Binder variants against a Corynebacterium deaminase-reductase domain protein

The target was the bacterial bifunctional deaminase-reductase C-terminal domain-containing protein from Corynebacterium.

Target sequence: MAIIFNTSCTLNGFIADENHSLQWLFEVPGSQAAEEDFGNFLSKVSTIVMGSHTFEWMVNELDLLNHPERWSDTYGDRPTWVFSSRELSLPAGAPITLINAPISEAIAEIQAANTSSGDIWIVGGGALATQFYEAGALDRITLTMAPVFLPAGKPVFTGLLDSKNLHTAEVRRLGEFTELTFEISKS

Starting minibinder, 94 residues: MKVKESLIKELKEIREIAEKGSAEEVAEKLENMSAGFFFLLRMMAPKAYKFFSSKEFSAENLKEIIEKGDKESIEKFRKAVIKISSEGIEKLES

Backbone model:
């Protein structure tokens, strides 16, 4: 069981443009090998975690309030935790829980609820992933890097991730993407 | 443009190529499908996602069928692409 931040980003470290758009990602010619790789990753995930801005982006872009089945069709019955100090509208029937607690208490609750002992996937954003890292809870980072630079955008991380704690585990080519995996040492 | 409209547009392009293009053009289109397109298919049209991410309906397999000159398999492949693209568009427009 590992807590994993796994996301796509630009070569210069953005997960979205200034308008919260992923058009830069949609335009990249993909390969079917990348899809098999994601399927293998998701098959090991038993719990999903995200921040409120990531959740709201998904709801709006995928029209989840009008089409709540899209969530379950993709993610099944995996418990999902959304960090939010605000009340949010949730897709009907999706196994989503809002959590607003100090980061260490929230992490402990999420881990205790993960009874199937699969991996815990942090979808994003960068601020939440950074908080998990700073709390000593982040085990692995996987970045699927698109061959694009953006002049500005939403950063993949919002704090210092020190090279002394990041150990390259894997580097792969997935079509036009470069996938980087780092194991995080806990000291 | 909303991501749903972009996805519908791409599915219509794939369908048109399968309907009117050469088998080689179908293979080229399949080879060049974006990772962003697959992400959206996974979330919004999972049956189409399963189809287009399969080995059976891969660009590589179609190229082998074309090389063998197996016209019956080419036509079956082409019809399957048309069917799944139409079903995906219908799901997204509903």
């Amino acid at each position: 069981m590992a807590i994993i931040f796994n996301t796509s980003c630009t070569l210069n470290g953005f997960i979205a443009d200034e308008n919260h758009s992923l058009q830069w990602l949609f335009e990249v010619p993909g390969s079917q090998a990348a899809e098999e790789d994601f399927g293998n990753f998701l098959s090991k995930v038993s719990t999903i975690v995200m921040g409120s801005h990531t959740f709201e982006w998904m709801v709006n872009e995928l029209d989840l309030l009008n089409h709540p089945e899209r969530w379950s069709d993709t993610y099944g019955d995996r418990p999902t935790w959304v960090f939010s100090s605000r009340e949010l509208s949730l897709p009907a029937g999706a196994p989503i829980t809002l959590i607003n607690a100090p980061i260490s208490e929230a992490i402990a609750e999420i881990q205790a609820a993960n009874t199937s002992s699969g991996d815990i996937w942090i979808v994003g954003g960068g601020a939440l992933a950074t908080q998990f890292y700073e709390a000593g809870a982040l085990d692995r980072i996987t970045l699927t890097m698109a061959p694009v630079f953006l002049p500005a955008g939403k950063p993949v991380f919002t704090g210092l991730l020190d090279s002394k704690n990041l150990h390259t585990a894997e580097v792969r080519r997935l079509g036009e993407f470069t996938e980087l995996t780092f194991e995080i040492s806990k000291s | 443009m909303k991501v749903k409209e972009s996805l519908i547009k791409e599915l219509k392009e794939i369908r048109e190529i399968a309907e009117k293009g050469s088998a080689e053009e179908v293979a080229e289109k399949l080879e060049n499908m974006s990772a962003g397109f697959f992400f959206l298919l996974r979330m919004m049209a999972p049956k189409a996602y399963k189809f287009f991410s399969s080995k059976e309906f891969s660009a590589e397999n179609l190229k082998e069928i074309i090389e063998k000159g197996d016209k019956e398999s080419i036509e079956k492949f082409r019809k399957a692409v048309i069917k799944i693209s139409s079903e995906g568009i219908e799901k997204l427009e509903s």

All structures and outcomes here came from computational prediction, and none was measured in an assay.

The first variant put A35G into helix 3 of the starting design, and predicted affinity fell. The backbone of binder A35 had formed a hydrogen bond with the backbone of target V28, whereas with glycine the binder could not be placed reliably on the target. Glycine can make the same bond, so the cost may have come from the missing methyl group or a more flexible helix. The starting design remained the baseline.

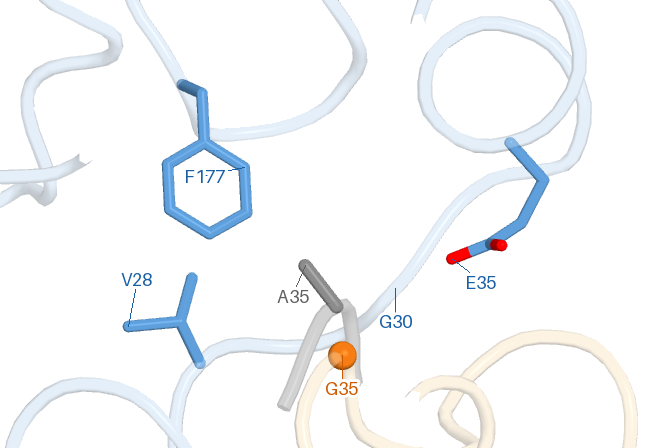
Binder edit A35G, with the old side chain in gray, the new residue in orange, and target V28, G30, E35 and F177 in blue. Only one of the repeated predictions is pictured each time, with dashes for its possible hydrogen bonds; the text goes by what most predictions agree on, which may be fewer bonds.

F39Y, also in helix 3, was predicted to bind worse than the baseline. Binder F39 had rested against target W57, and the tyrosine variant had no dependable binding arrangement. One possible reason is that the added hydroxyl was costly to bury in a largely hydrophobic patch.

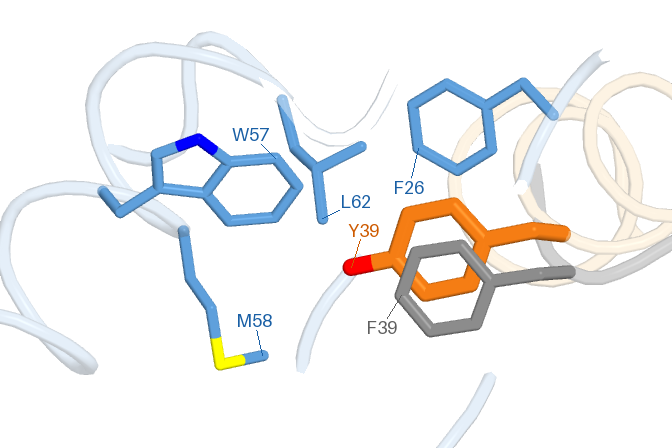
Binder edit F39Y beside target F26, W57, M58 and L62.

With A59N in helix 5, predicted affinity stayed about the same. Alanine and asparagine both only grazed target Q32. A salt bridge appeared between binder K55 and target E36, but it brought no evident benefit, and the edit was not kept.

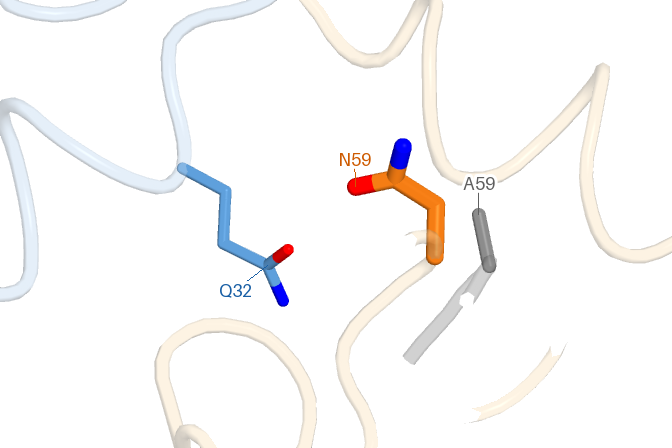
Binder edit A59N near target Q32.

F52W in helix 4 left predicted affinity essentially unchanged. Binder F52 had hydrogen-bonded to target Q32 through its backbone, while tryptophan made only marginal contact with that residue. Neither the bond nor the size of the ring seemed to matter much, and F52 stayed.

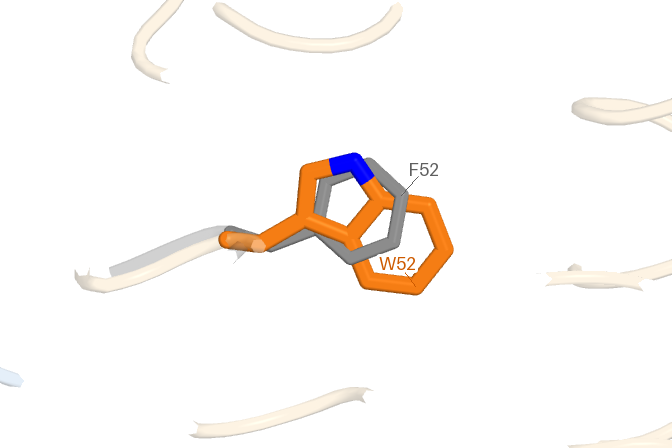
Binder edit F52W, with no target residue close enough to be drawn.

Predicted affinity decreased with A35E. As with glycine, a pose that included the backbone bond to target V28 gave way to an uncertain one. Glutamate may have been too large, or too charged, for a spot where the two main chains met. Taken together, the two variants suggested that binder position 35 suited a small side chain that supports a helix.

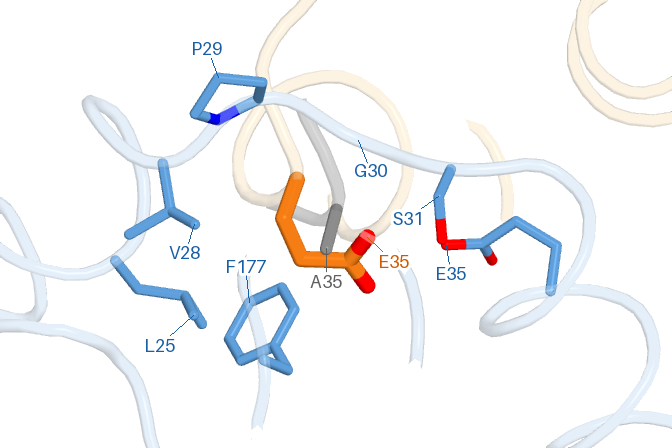
Binder edit A35E among target L25, V28, P29, G30, S31, E35 and F177.

The G36I variant, in helix 3, was predicted to bind about as well as the baseline. Glycine had only brushed target F26, while isoleucine lay against both L25 and F26. Other contacts shifted: binder F38 left target Q32, binder F39 left target W57, and backbone hydrogen bonds were rearranged. The gains and losses may have cancelled, and G36 was retained.

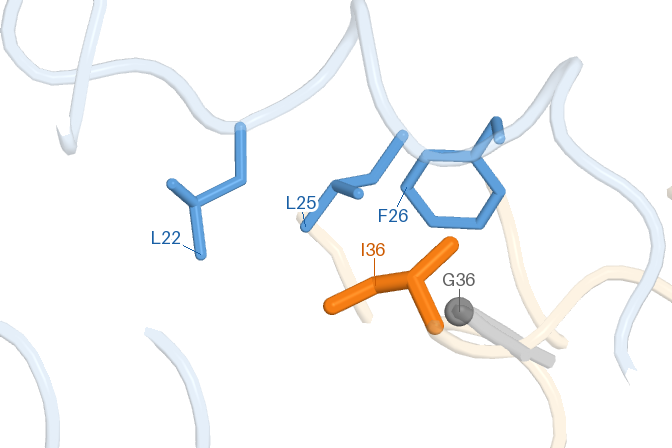
Binder edit G36I beside target L22, L25 and F26.

E31L in helix 2 made no appreciable difference to predicted affinity. Binder E31 had been at the edge of contact with target G30, and leucine found no consistent partner. Binder F38 again lost its contact with target Q32 without apparent cost. The baseline was still the starting design.

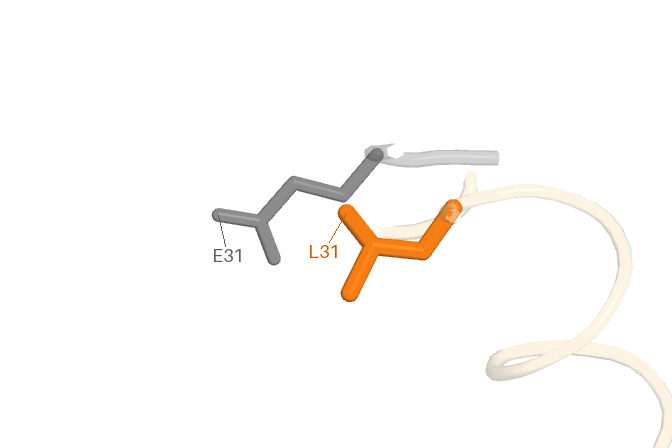
Binder edit E31L, with no target residue near enough to appear.

With F37H in helix 3, predicted affinity rose sharply. Phenylalanine had made no lasting contact with the target, but histidine settled against target F26. Its neighbours adjusted too. Binder G36 gained a backbone-to-backbone hydrogen bond with target L25, binder S34 exchanged its hydrogen bond to the F26 backbone for packing against that residue, and binder F38 moved from target Q32 to G30. The smaller, more polar ring probably let this whole stretch seat better. F37H was carried forward in the new baseline.

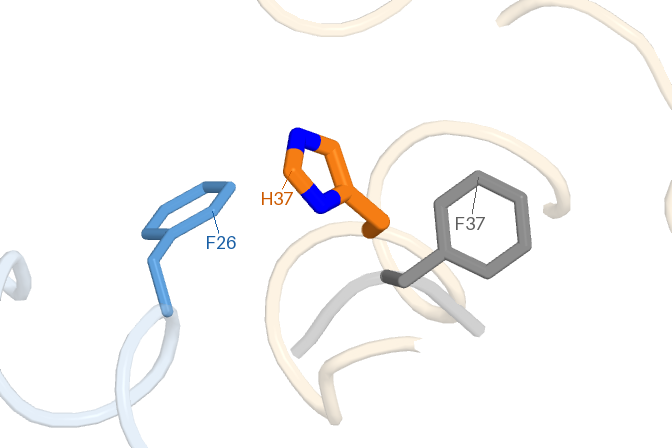
Binder edit F37H next to target F26.

S34N, in the loop before helix 3, was predicted to bind far worse than that baseline. Asparagine kept serine's contact with target F26 and added a hydrogen bond to its backbone. However, binder A35 and G36 lost their packing and hydrogen bond, respectively, with target L25, and binder L40 came away from target F26. The longer side chain seemed to have displaced the start of the helix, and new contacts from binder V3 and S53 did not make up for it.

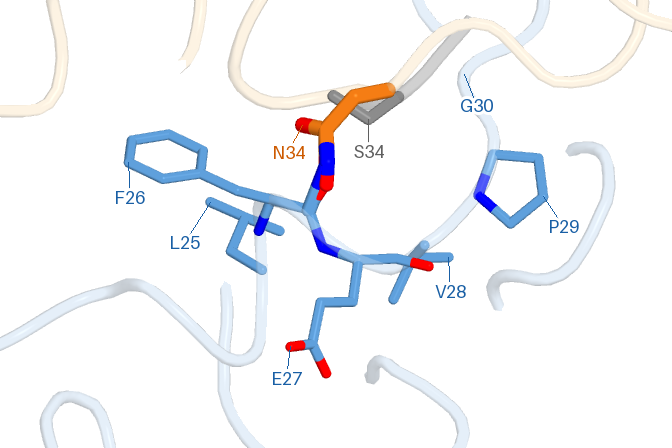
Binder edit S34N along target L25, F26, E27, V28, P29 and G30.

Predicted affinity fell steeply with F38A in helix 3. The binder's ring had lain across target G30 and E35, whereas alanine scarcely reached E35. The salt bridge from binder R42 to target E35 disappeared, as did the contacts of binder A35 and G36 with target L25. A broad ring can cover the backbone exposed at a glycine, and this one probably braced the surrounding contacts as well. Binder F38 was retained.

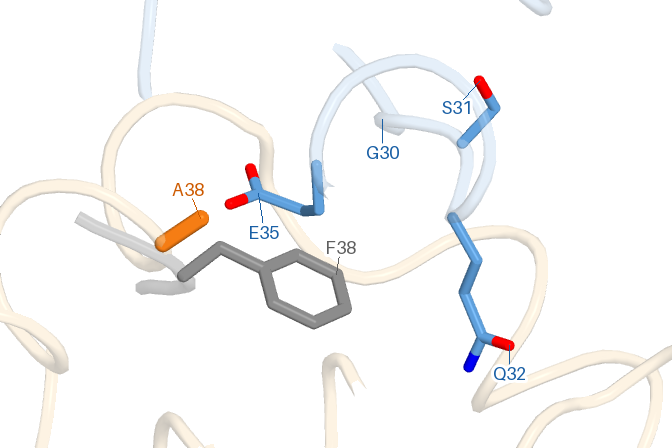
Binder edit F38A beside target G30, S31, Q32 and E35.

M43F, further along helix 3, increased predicted affinity. Methionine had contacted target L62, T74 and Y75, and phenylalanine kept these while also reaching M58 and R70. Binder M1 gained a contact with target E61 as well. The larger, more rigid side chain appeared to fill this mostly hydrophobic pocket more completely. The baseline became F37H+M43F.

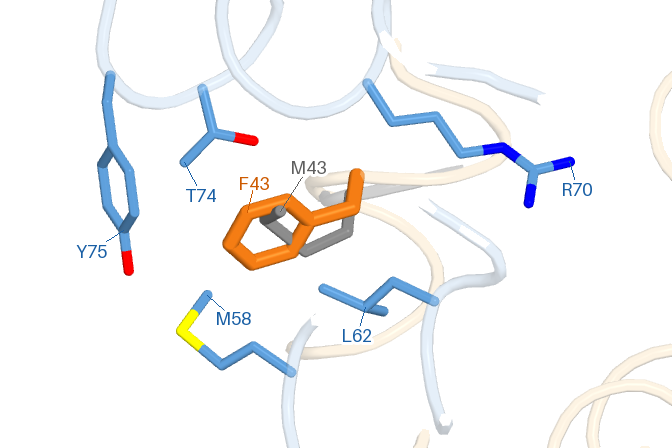
Binder edit M43F among target M58, L62, R70, T74 and Y75.

H37F restored the original residue at position 37, and predicted affinity decreased. Histidine's contact with target F26 vanished, and phenylalanine again found no stable partner. Binder M1 and V3 also parted from target E61, and binder K55 from target Q32. The preference for histidine therefore held with either residue at position 43, and H37 stayed.

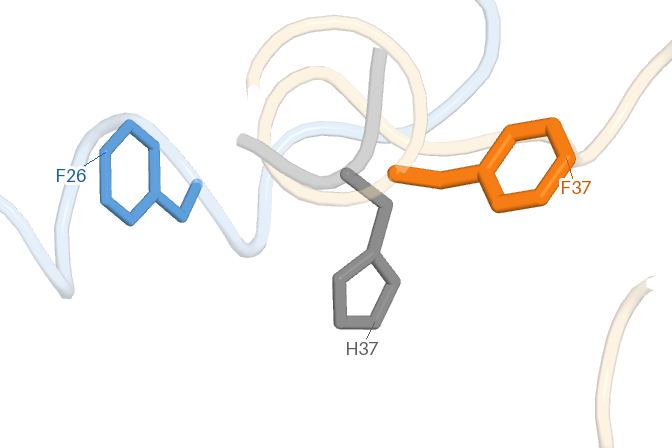
Binder edit H37F next to target F26.

Predicted affinity held roughly level with L40F in helix 3. Leucine had touched target F26, and phenylalanine extended to W57, E61 and L62 too. Meanwhile binder V3 lost target E61 and binder F39 lost target L62. The ring may simply have taken over surface that other binder residues already covered, and the edit was not carried forward.

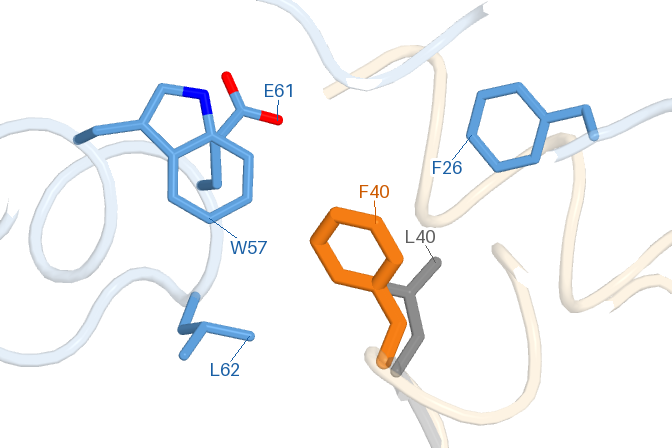
Binder edit L40F among target F26, W57, E61 and L62.

The V3N variant, in helix 1, was predicted to bind better. Valine had leaned against target F26 and E61. Asparagine preserved the F26 contact and formed hydrogen bonds with target Q23 and E61. An amide can both donate and accept hydrogen bonds, which likely suited these polar neighbours better than valine's hydrocarbon. V3N joined the baseline.

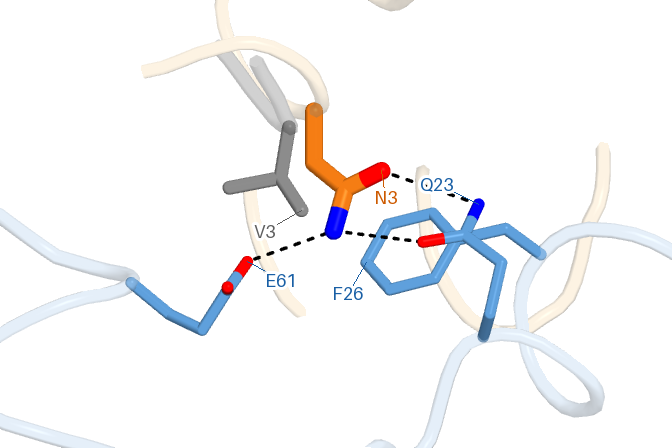
Binder edit V3N beside target Q23, F26 and E61.

When F43M returned methionine to helix 3, predicted affinity fell. The side chain still met target L62, T74 and Y75 but no longer reached M58 or R70, and added packing between binder N3 and target E61 did not compensate. This mirrored M43F and supported the idea that the pocket favored fuller occupation. F43 was kept.

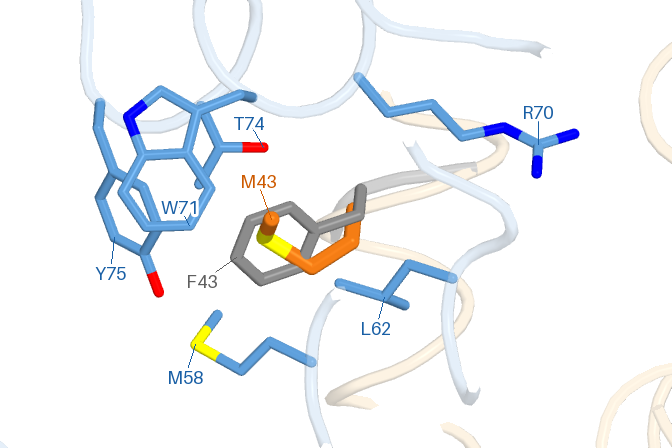
Binder edit F43M among target M58, L62, R70, W71, T74 and Y75.

The best design overall was V3N+F37H+M43F. It was predicted to bind far better than the start, and its interface was modelled with confidence.

Final sequence: MKNKESLIKELKEIREIAEKGSAEEVAEKLENMSAGHFFLLRFMAPKAYKFFSSKEFSAENLKEIIEKGDKESIEKFRKAVIKISSEGIEKLES

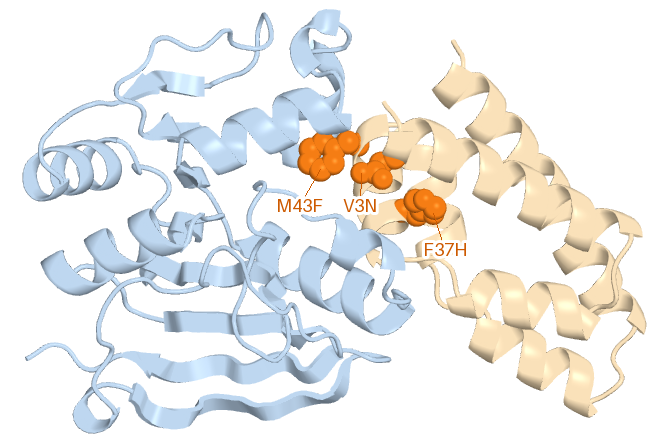
The whole final complex, with the target in pale blue, the binder in pale orange and the side chains changed by V3N+F37H+M43F as orange spheres.

The predictions favored an interface carried by binder helix 3 and the loop before it. The backbones of binder M33, A35 and G36 paired with those of target G30, V28 and L25, and the preferred side chains there were small: serine at 34 and alanine at 35. Beyond these, the predictions favored histidine at 37 against target F26, and phenylalanine at 38 over target G30 and E35, at 39 against target W57 and L62, and at 43 in the target pocket of M58, L62, R70, T74 and Y75. At binder position 3, they favored an amide able to bond with target Q23 and E61. Binder R42 and Y49 supplied a salt bridge and a hydrogen bond to target E35, although neither was varied.

The predictions argued against asparagine at binder position 34, glycine or glutamate at 35, phenylalanine at 37, alanine at 38, tyrosine at 39 and methionine at 43. The peripheral edits at 31, 52 and 59 offered no clear predicted gain. Nor did extra bulk at 36 or 40, where new contacts came with the loss of existing ones.